The target is a DUF2493 domain-containing protein from Hyphomicrobiales.

Target sequence: MRILVCGGRTFGNLPRDIEPGALPQLQAKARAERDLVNSTLTRLHQQYHFTVLIQGGQRGADYWAKKWAERHGVPVIEFKANRYPNGRRHGVDRSAGPRRNALMIADGKPDRVIAFPGGKGTASMLAIARAAGAEIQRIPAKEATEVA

Starting minibinder sequence: QSLLAYFEADDLEMLLYTIREAQRAQDPDDPDGANVPPNDPDDKAYVPPADTPPEELDELERQTRAALAAQ

A model of the two together, with the target as the first chain:
């Protein structure tokens, strides 16, 4: 099974502006998010036998999925955006991200998209995947405790 | 700096990855530098801003590598 992983650039990362006394709680949250990437991909790999993991070359969910794939011997295909085609001095190409996401579907050809919690970039990736008819599995950040 | 001594290895590796990406973004001959997103005020991650001066990136890299080696 060819899989595409997406999610937030902050997923599994420590936040900026850390109060020293809050560090243990922030580390526990970041660790729990990384554990969710690891446990999810391990379970699905046992079920589906991944042949390749496709990701967008960003930090957060993309990075942790890549590290998981490296540890498990799953080949990685990375789609980087060309945001500064004329150098940073000449401005950002704001279509580079969406164009990269379209290529992840068109050229990557995933059988399933696995989406960890994320923001606008993740929502954009899912819209492109849905329009292409890809099978999407969204992974919630927290379970059970919010329902009680 | 002093907080880095309390970071876990995964946090330090992620930080080192982002420092290296920021350094690549400043090298006009490195094609991977264009992958680094612009500054986003909604991005709350503990990473260097894209416009961090080169000497500050070098110092942060040294500190991060020292903290990782102390693991």
């Amino acid at each position: 099974m060819r899989i595409l992983v997406c999610g937030g650039r902050t997923f599994g990362n420590l936040p900026r502006d850390i109060e020293p006394g809050a560090l243990p709680q922030l580390q526990a949250k970041a660790r729990a998010e990384r554990d969710l990437v690891n446990s999810t991909l391990t379970r699905l790999h046992q079920q589906y036998h991944f042949t390749v993991l496709i990701q967008g070359g960003q930090r957060g969910a993309d990075y942790w999925a890549k590290k998981w794939a490296e540890r498990h011997g799953v080949p990685v295909i990375e789609f980087k955006a060309n945001r500064y085609p004329n150098g940073r001095r000449h401005g950002v190409d704001r279509s580079a991200g969406p164009r990269r996401n379209a290529l992840m579907i068109a050229d990557g050809k995933p059988d399933r998209v696995i989406a960890f919690p994320g923001g606008k970039g993740t929502a954009s990736m899912l819209a492109i995947a849905r329009a292409a008819g890809a099978e999407i599995q969204r992974i919630p950040a927290k379970e059970a405790t919010e329902v009680a | 700096q002093s907080l880095l001594a309390y970071f876990e290895a995964d946090d330090l590796e992620m930080l080192l990855y982002t420092i290296r990406e920021a350094q690549r973004a400043q090298d006009p001959d490195d094609p991977d530098g264009a992958n680094v997103p612009p500054n986003d005020p909604d991005d709350k991650a503990y990473v260097p801003p894209a416009d961090t001066p080169p000497e500050e990136l070098d110092e942060l890299e040294r500190q991060t590598r020292a903290a990782l080696a102390a693991q």

All structures and binding effects here are computational predictions, with no experimental measurements behind them.

Round 1 made D11E/T18G in the binder's first helix. D11 had packed against target L14 and formed a salt bridge with target R34, while T18 had rested on target R59. The predicted effect was neutral, so the starting design remained the reference. E11 kept the aspartate's contacts and added a hydrogen bond to target Q27, whereas G18 made no steady contact.

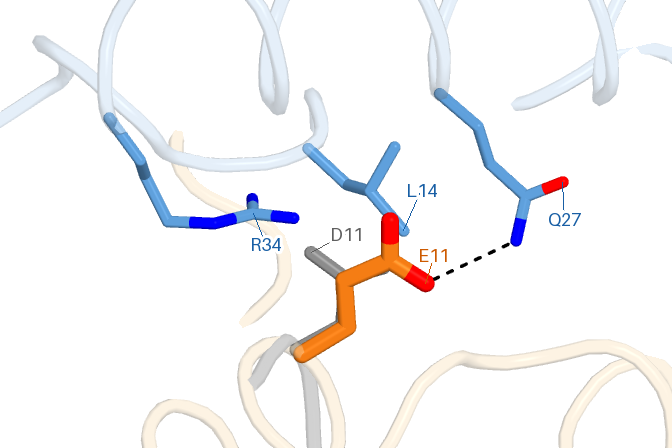
D11E beside target L14, Q27 and R34, with the old side chain gray, the new one orange and target residues blue. These views use one predicted model apiece and draw its polar contacts as dashes; some don't hold up in repeat predictions, and the text doesn't count them.

Round 2 replaced the same aspartate, the partner of target R34, with D11W. This was predicted to weaken binding and was dropped. The tryptophan lay against target N13 and L14, but that packing probably could not repay the lost salt bridge.

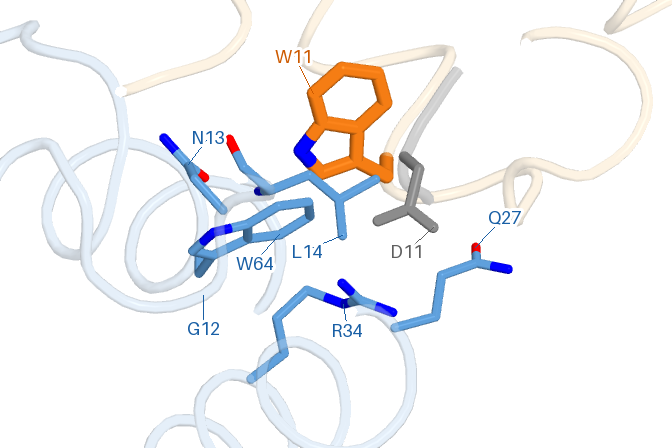
D11W with target N13, L14, Q27 and R34.

Round 3 combined A25F/N35E. A25, in the first helix, had only grazed target R88. N35, in the second, had hydrogen-bonded to target G57, Q58, A81 and R83. The pair was expected to reduce affinity and was discarded. F25 packed on target Y84 and R88, but E35 retained only a bond to the A81 backbone. An amide can both donate and accept hydrogen bonds, which a carboxylate cannot, so N35E was the likelier cause.

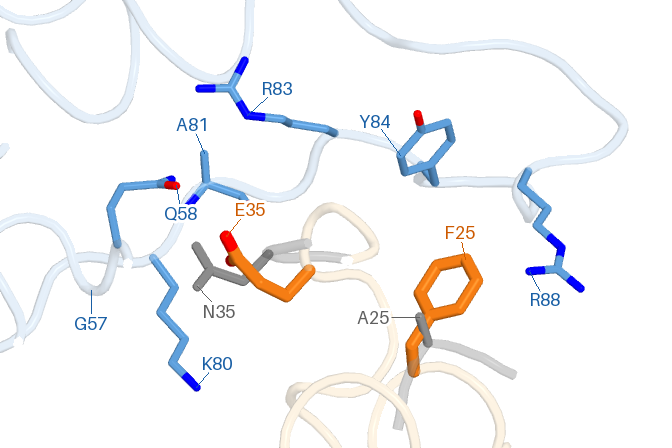
A25F and N35E with target G57, Q58, A81, R83, Y84 and R88.

In round 4, E8K reversed the charge of a loop residue that had formed salt bridges with target R31 and R34. The predicted effect was negative, and the reference stood. K8 hardly reached the target, and binder D10 also lost its bridge to R34. These arginines presumably repelled the lysine.

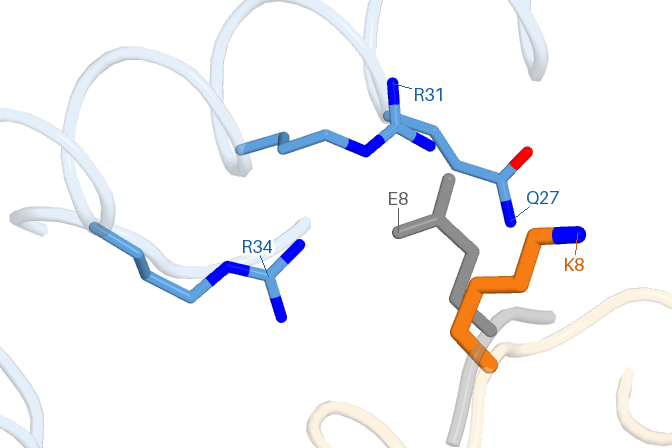
E8K with target Q27, R31 and R34.

Round 5 tried A34L/V36E. Binder A34 had packed on target N82 and Y84 and shared a backbone hydrogen bond with R83, while V36, in the following loop, had touched target R88. The mutations were predicted to diminish binding and were not kept. L34 lost the N82 contact, E36 paired with target R59, and binder N35 lost its bonds to target Q58. Changing its neighbors may have displaced that asparagine.

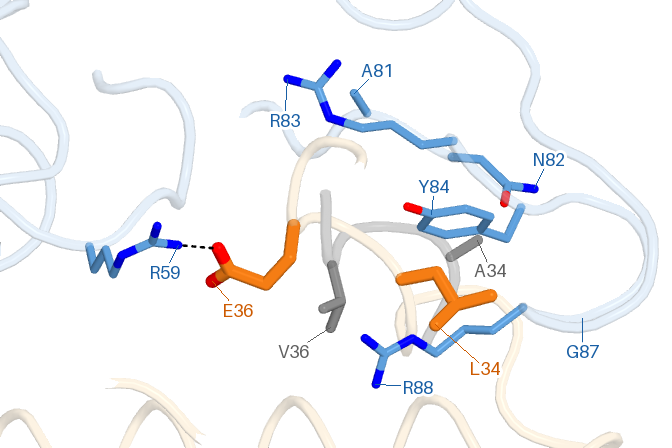
A34L and V36E with target R59, N82, R83, Y84 and R88.

Round 6 tested F7L, at a loop position that had packed against target L14, I18 and L23. It was expected to reduce affinity, so F7 stayed. The leucine only skimmed the surface, suggesting that this hydrophobic patch needed the larger ring.

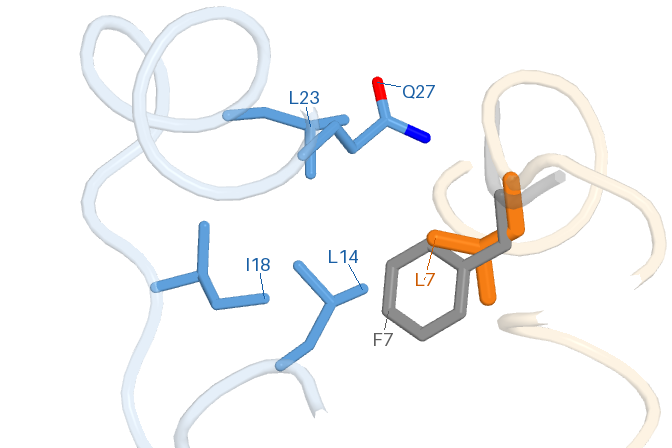
F7L with target L14, I18, L23 and Q27.

Round 7 introduced V36G/A45L in the binder's long loop. V36 had leaned on target R88, and A45 had sat loosely near target T10, N13 and R59. Binding was predicted to weaken, and neither mutation was retained. L45 packed on those residues, but G36 largely let go of R88, and binder D32 lost its salt bridge to target K80. A more flexible loop or a hydrophobic group in polar surroundings could each have been responsible.

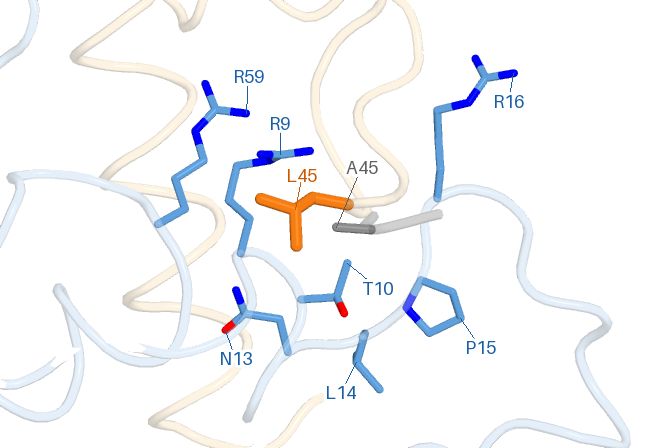
A45L with target T10, N13 and R59.

Round 8 paired Y17F/A45D. Y17, in the first helix, had packed on target Y63, and A45 had made only glancing contacts. The pair was predicted to strengthen binding and became the reference. F17 packed against target Q58 and R59 as well as Y63. D45 hydrogen-bonded to target N13 and formed a salt bridge with R59. Broader ring packing and a complementary charge were both plausible contributors, though neither mutation was tested alone.

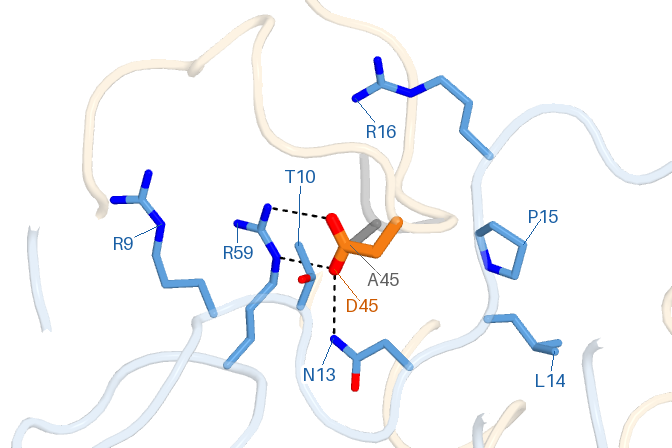
A45D with target T10, N13 and R59.

Round 9 added E21H/P37H. E21, in the first helix, had just brushed target G57, and the loop residue P37 had packed on target R83. The predicted effect was positive, and both were carried forward. H37 packed on and hydrogen-bonded to target R9, while H21 had no steady partner. Binder N35 regained bonds to target G57 and Q58 that had lapsed in round 8. Which histidine mattered could not be told from this round.

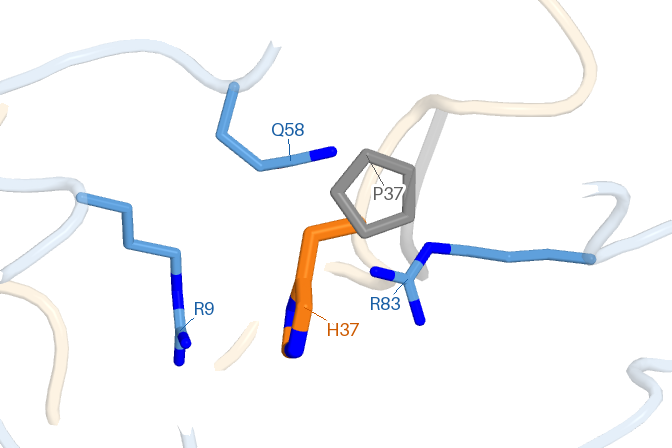
P37H with target R9, Q58 and R83.

Round 10 made E8Y/F17R, replacing the acid paired with target R31 and R34 and the ring lying on target Q58, R59 and Y63. This was predicted to diminish binding sharply and was set aside. The complex could not be modelled with confidence, so no new contacts could be read. Removing an acid and adding a base probably suited this arginine-rich surface poorly.

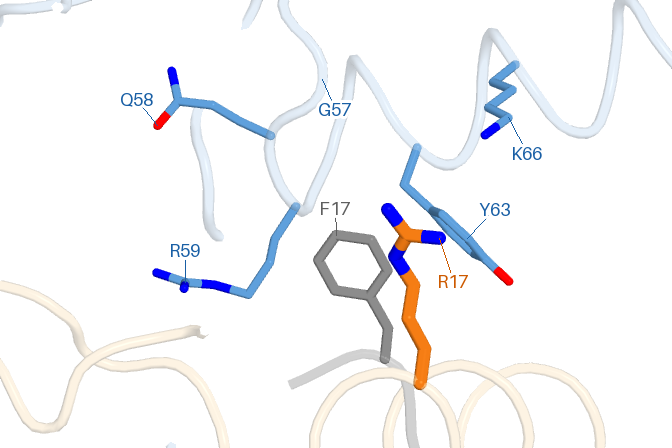
F17R with target Q58, R59 and Y63.

Round 11 tested H37F/Y46W in the long loop, where H37 had engaged target R9 and Y46 had packed on target R16. A large reduction in affinity was expected, leaving the reference unchanged. F37 packed on target R59 instead of R9, W46 stayed on R16, and binder N35 lost its bond to target G57. The bulkier rings may have shifted the loop, but their effects could not be separated.

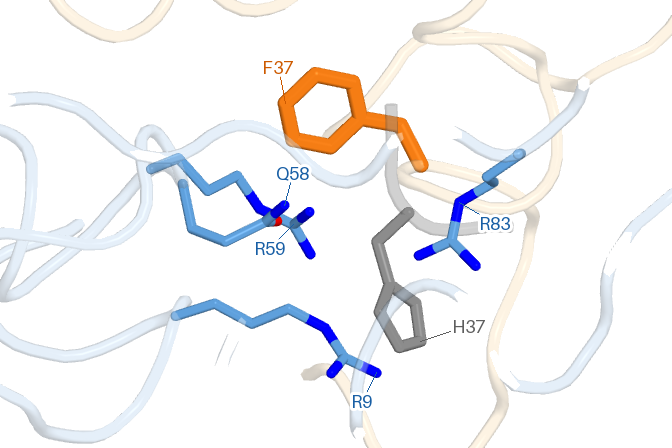
H37F with target R9, Q58, R59 and R83.

Round 12 changed the lengths of two acids with E8D/D45E. E8 had bridged to target R31 and R34, and D45 had contacted target T10, N13, R16 and R59. The predicted effect was strongly negative, and the pair was dropped. D8 kept its salt bridges. E45 paired with target R9 and R59 but lost the hydrogen bonds to N13 and R16, while binder D40 lost its bridge to R9. The longer acid may have disturbed the loop's polar network.

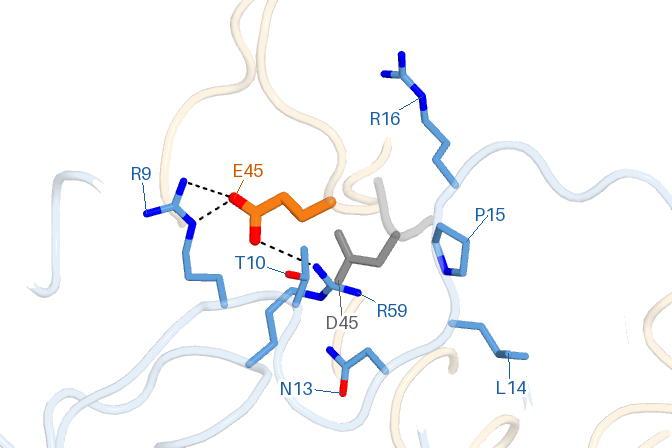
D45E with target R9, T10, N13, R16 and R59.

Round 13 used E8D/V36I, changing the partner of target R31 and R34 along with a valine now only loosely near target R83 and Y84. This was predicted to weaken binding greatly and was not adopted. D8 again held its bridges and I36 made little contact, while binder N35 lost a backbone bond to target A81 and H37 lost its hydrogen bond to target R9. Suspicion fell on E8D, which this round shared with the previous one.

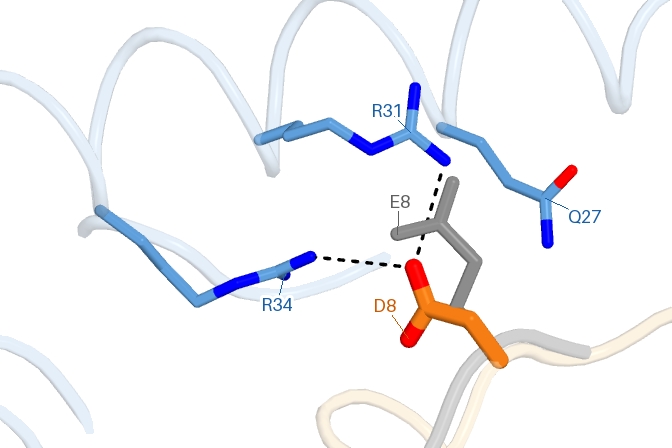
E8D with target Q27, R31 and R34.

Round 14 made E8D alone, shortening the acid that faced target R31 and R34. It was expected to reduce affinity severely, so E8 remained. The salt bridges persisted, and only packing between binder D43 and target R9 disappeared, so the contacts did not explain the size of the loss. Glutamate's extra reach may have allowed better geometry. E8D could thus have accounted for rounds 12 and 13, leaving D45E and V36I unresolved.

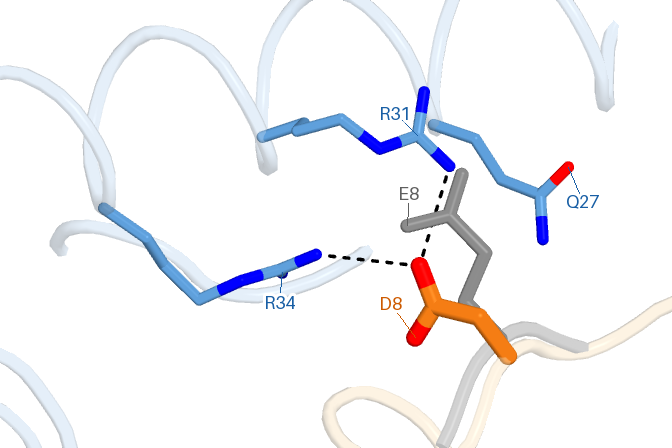
E8D on its own with target Q27, R31 and R34.

In round 15, H37P restored proline where histidine had packed on and hydrogen-bonded to target R9. This was predicted to boost binding and became the reference. P37 kept the packing without the hydrogen bond, and its ring probably helped by stiffening the loop. The design now differed from round 8 only by E21H, which pointed to that mutation as the source of round 9's gain, perhaps through an indirect effect.

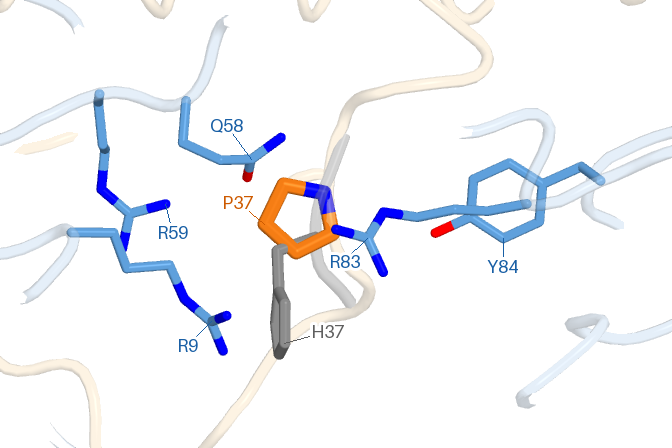
H37P with target R9, Q58, R59 and R83.

Round 16 tried P37V at the proline resting on target R9. The predicted effect was negative, and P37 was retained. Valine packed on R9 too, which supported the idea that proline's advantage lay in restraining the backbone.

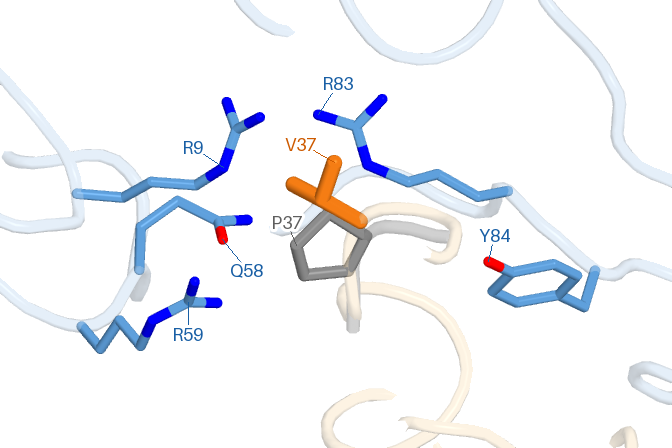
P37V with target R9, Q58, R59 and R83.

Round 17 combined E13H/F17Y in the first helix. E13 had been marginally in touch with target Y63 and K67, and F17 had packed on target Q58, R59 and Y63. The pair was predicted to diminish binding substantially and was discarded. H13 only grazed Y63. Y17 hydrogen-bonded to the target G57 backbone but lost the Q58 and R59 packing, and binder N35 lost bonds to target G56 and R100. The hydroxyl may have upset that site, although removing an acid near K67 could also have hurt.

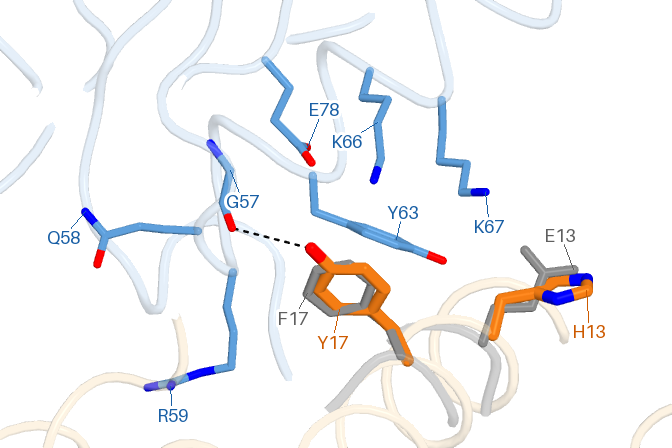
E13H and F17Y with target G57, Q58, R59, Y63 and K67.

Round 18 tested D11E alone, at the aspartate contacting target L14 and R34. Predicted binding was essentially unchanged, and the reference was kept. As in round 1, E11 preserved these contacts and added a hydrogen bond to target Q27. Either acid apparently served the salt bridge.

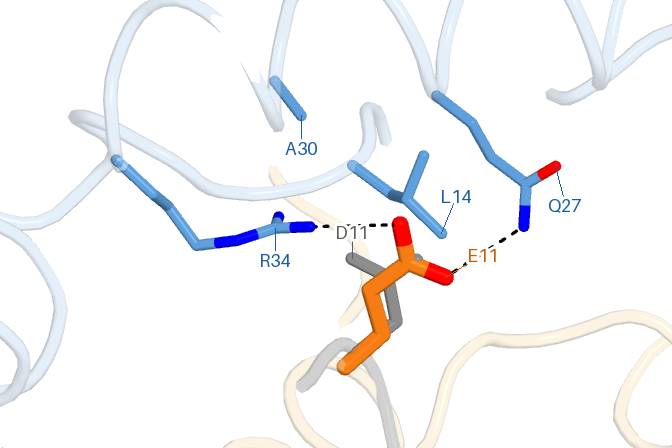
D11E with target L14, Q27 and R34.

The best design came from round 15 and carried Y17F/E21H/A45D. It was predicted to bind far more strongly than the start, with a confidently modelled interface.

Final sequence: QSLLAYFEADDLEMLLFTIRHAQRAQDPDDPDGANVPPNDPDDKDYVPPADTPPEELDELERQTRAALAAQ

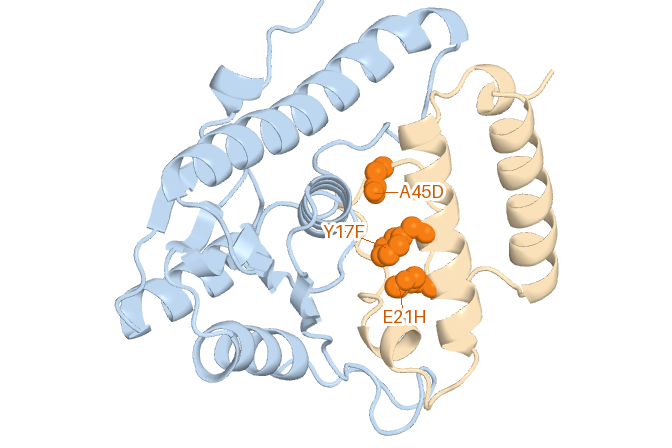
The whole final complex, with the target pale blue, the binder pale orange and side chains that differ from the start as orange spheres.

Overall, the predictions favor well-placed acids against this target's arginines. Binder position 8 prefers glutamate specifically, facing target R31 and R34, while position 11 accepts either acid. Aspartate at 45 fits target N13 and R59, though its benefit was seen only together with Y17F. Binder D10, D40 and D43 also form salt bridges, but were never varied.

Between these charges, the models favor phenylalanine at binder position 7 on target L14, I18 and L23, and probably at 17 against target Q58, R59 and Y63. Asparagine at 35 appears to anchor the binder through hydrogen bonds, many to the target backbone. Proline is preferred at 37, and histidine at 21 despite making no steady contact.

The changes to avoid, according to the predictions, are shortening or reversing the acid at 8, replacing the acid at 11 with a bulky ring, shrinking F7, and disturbing N35 or its neighbors. An added hydrogen bond or salt bridge was not in itself a reliable sign of better predicted binding.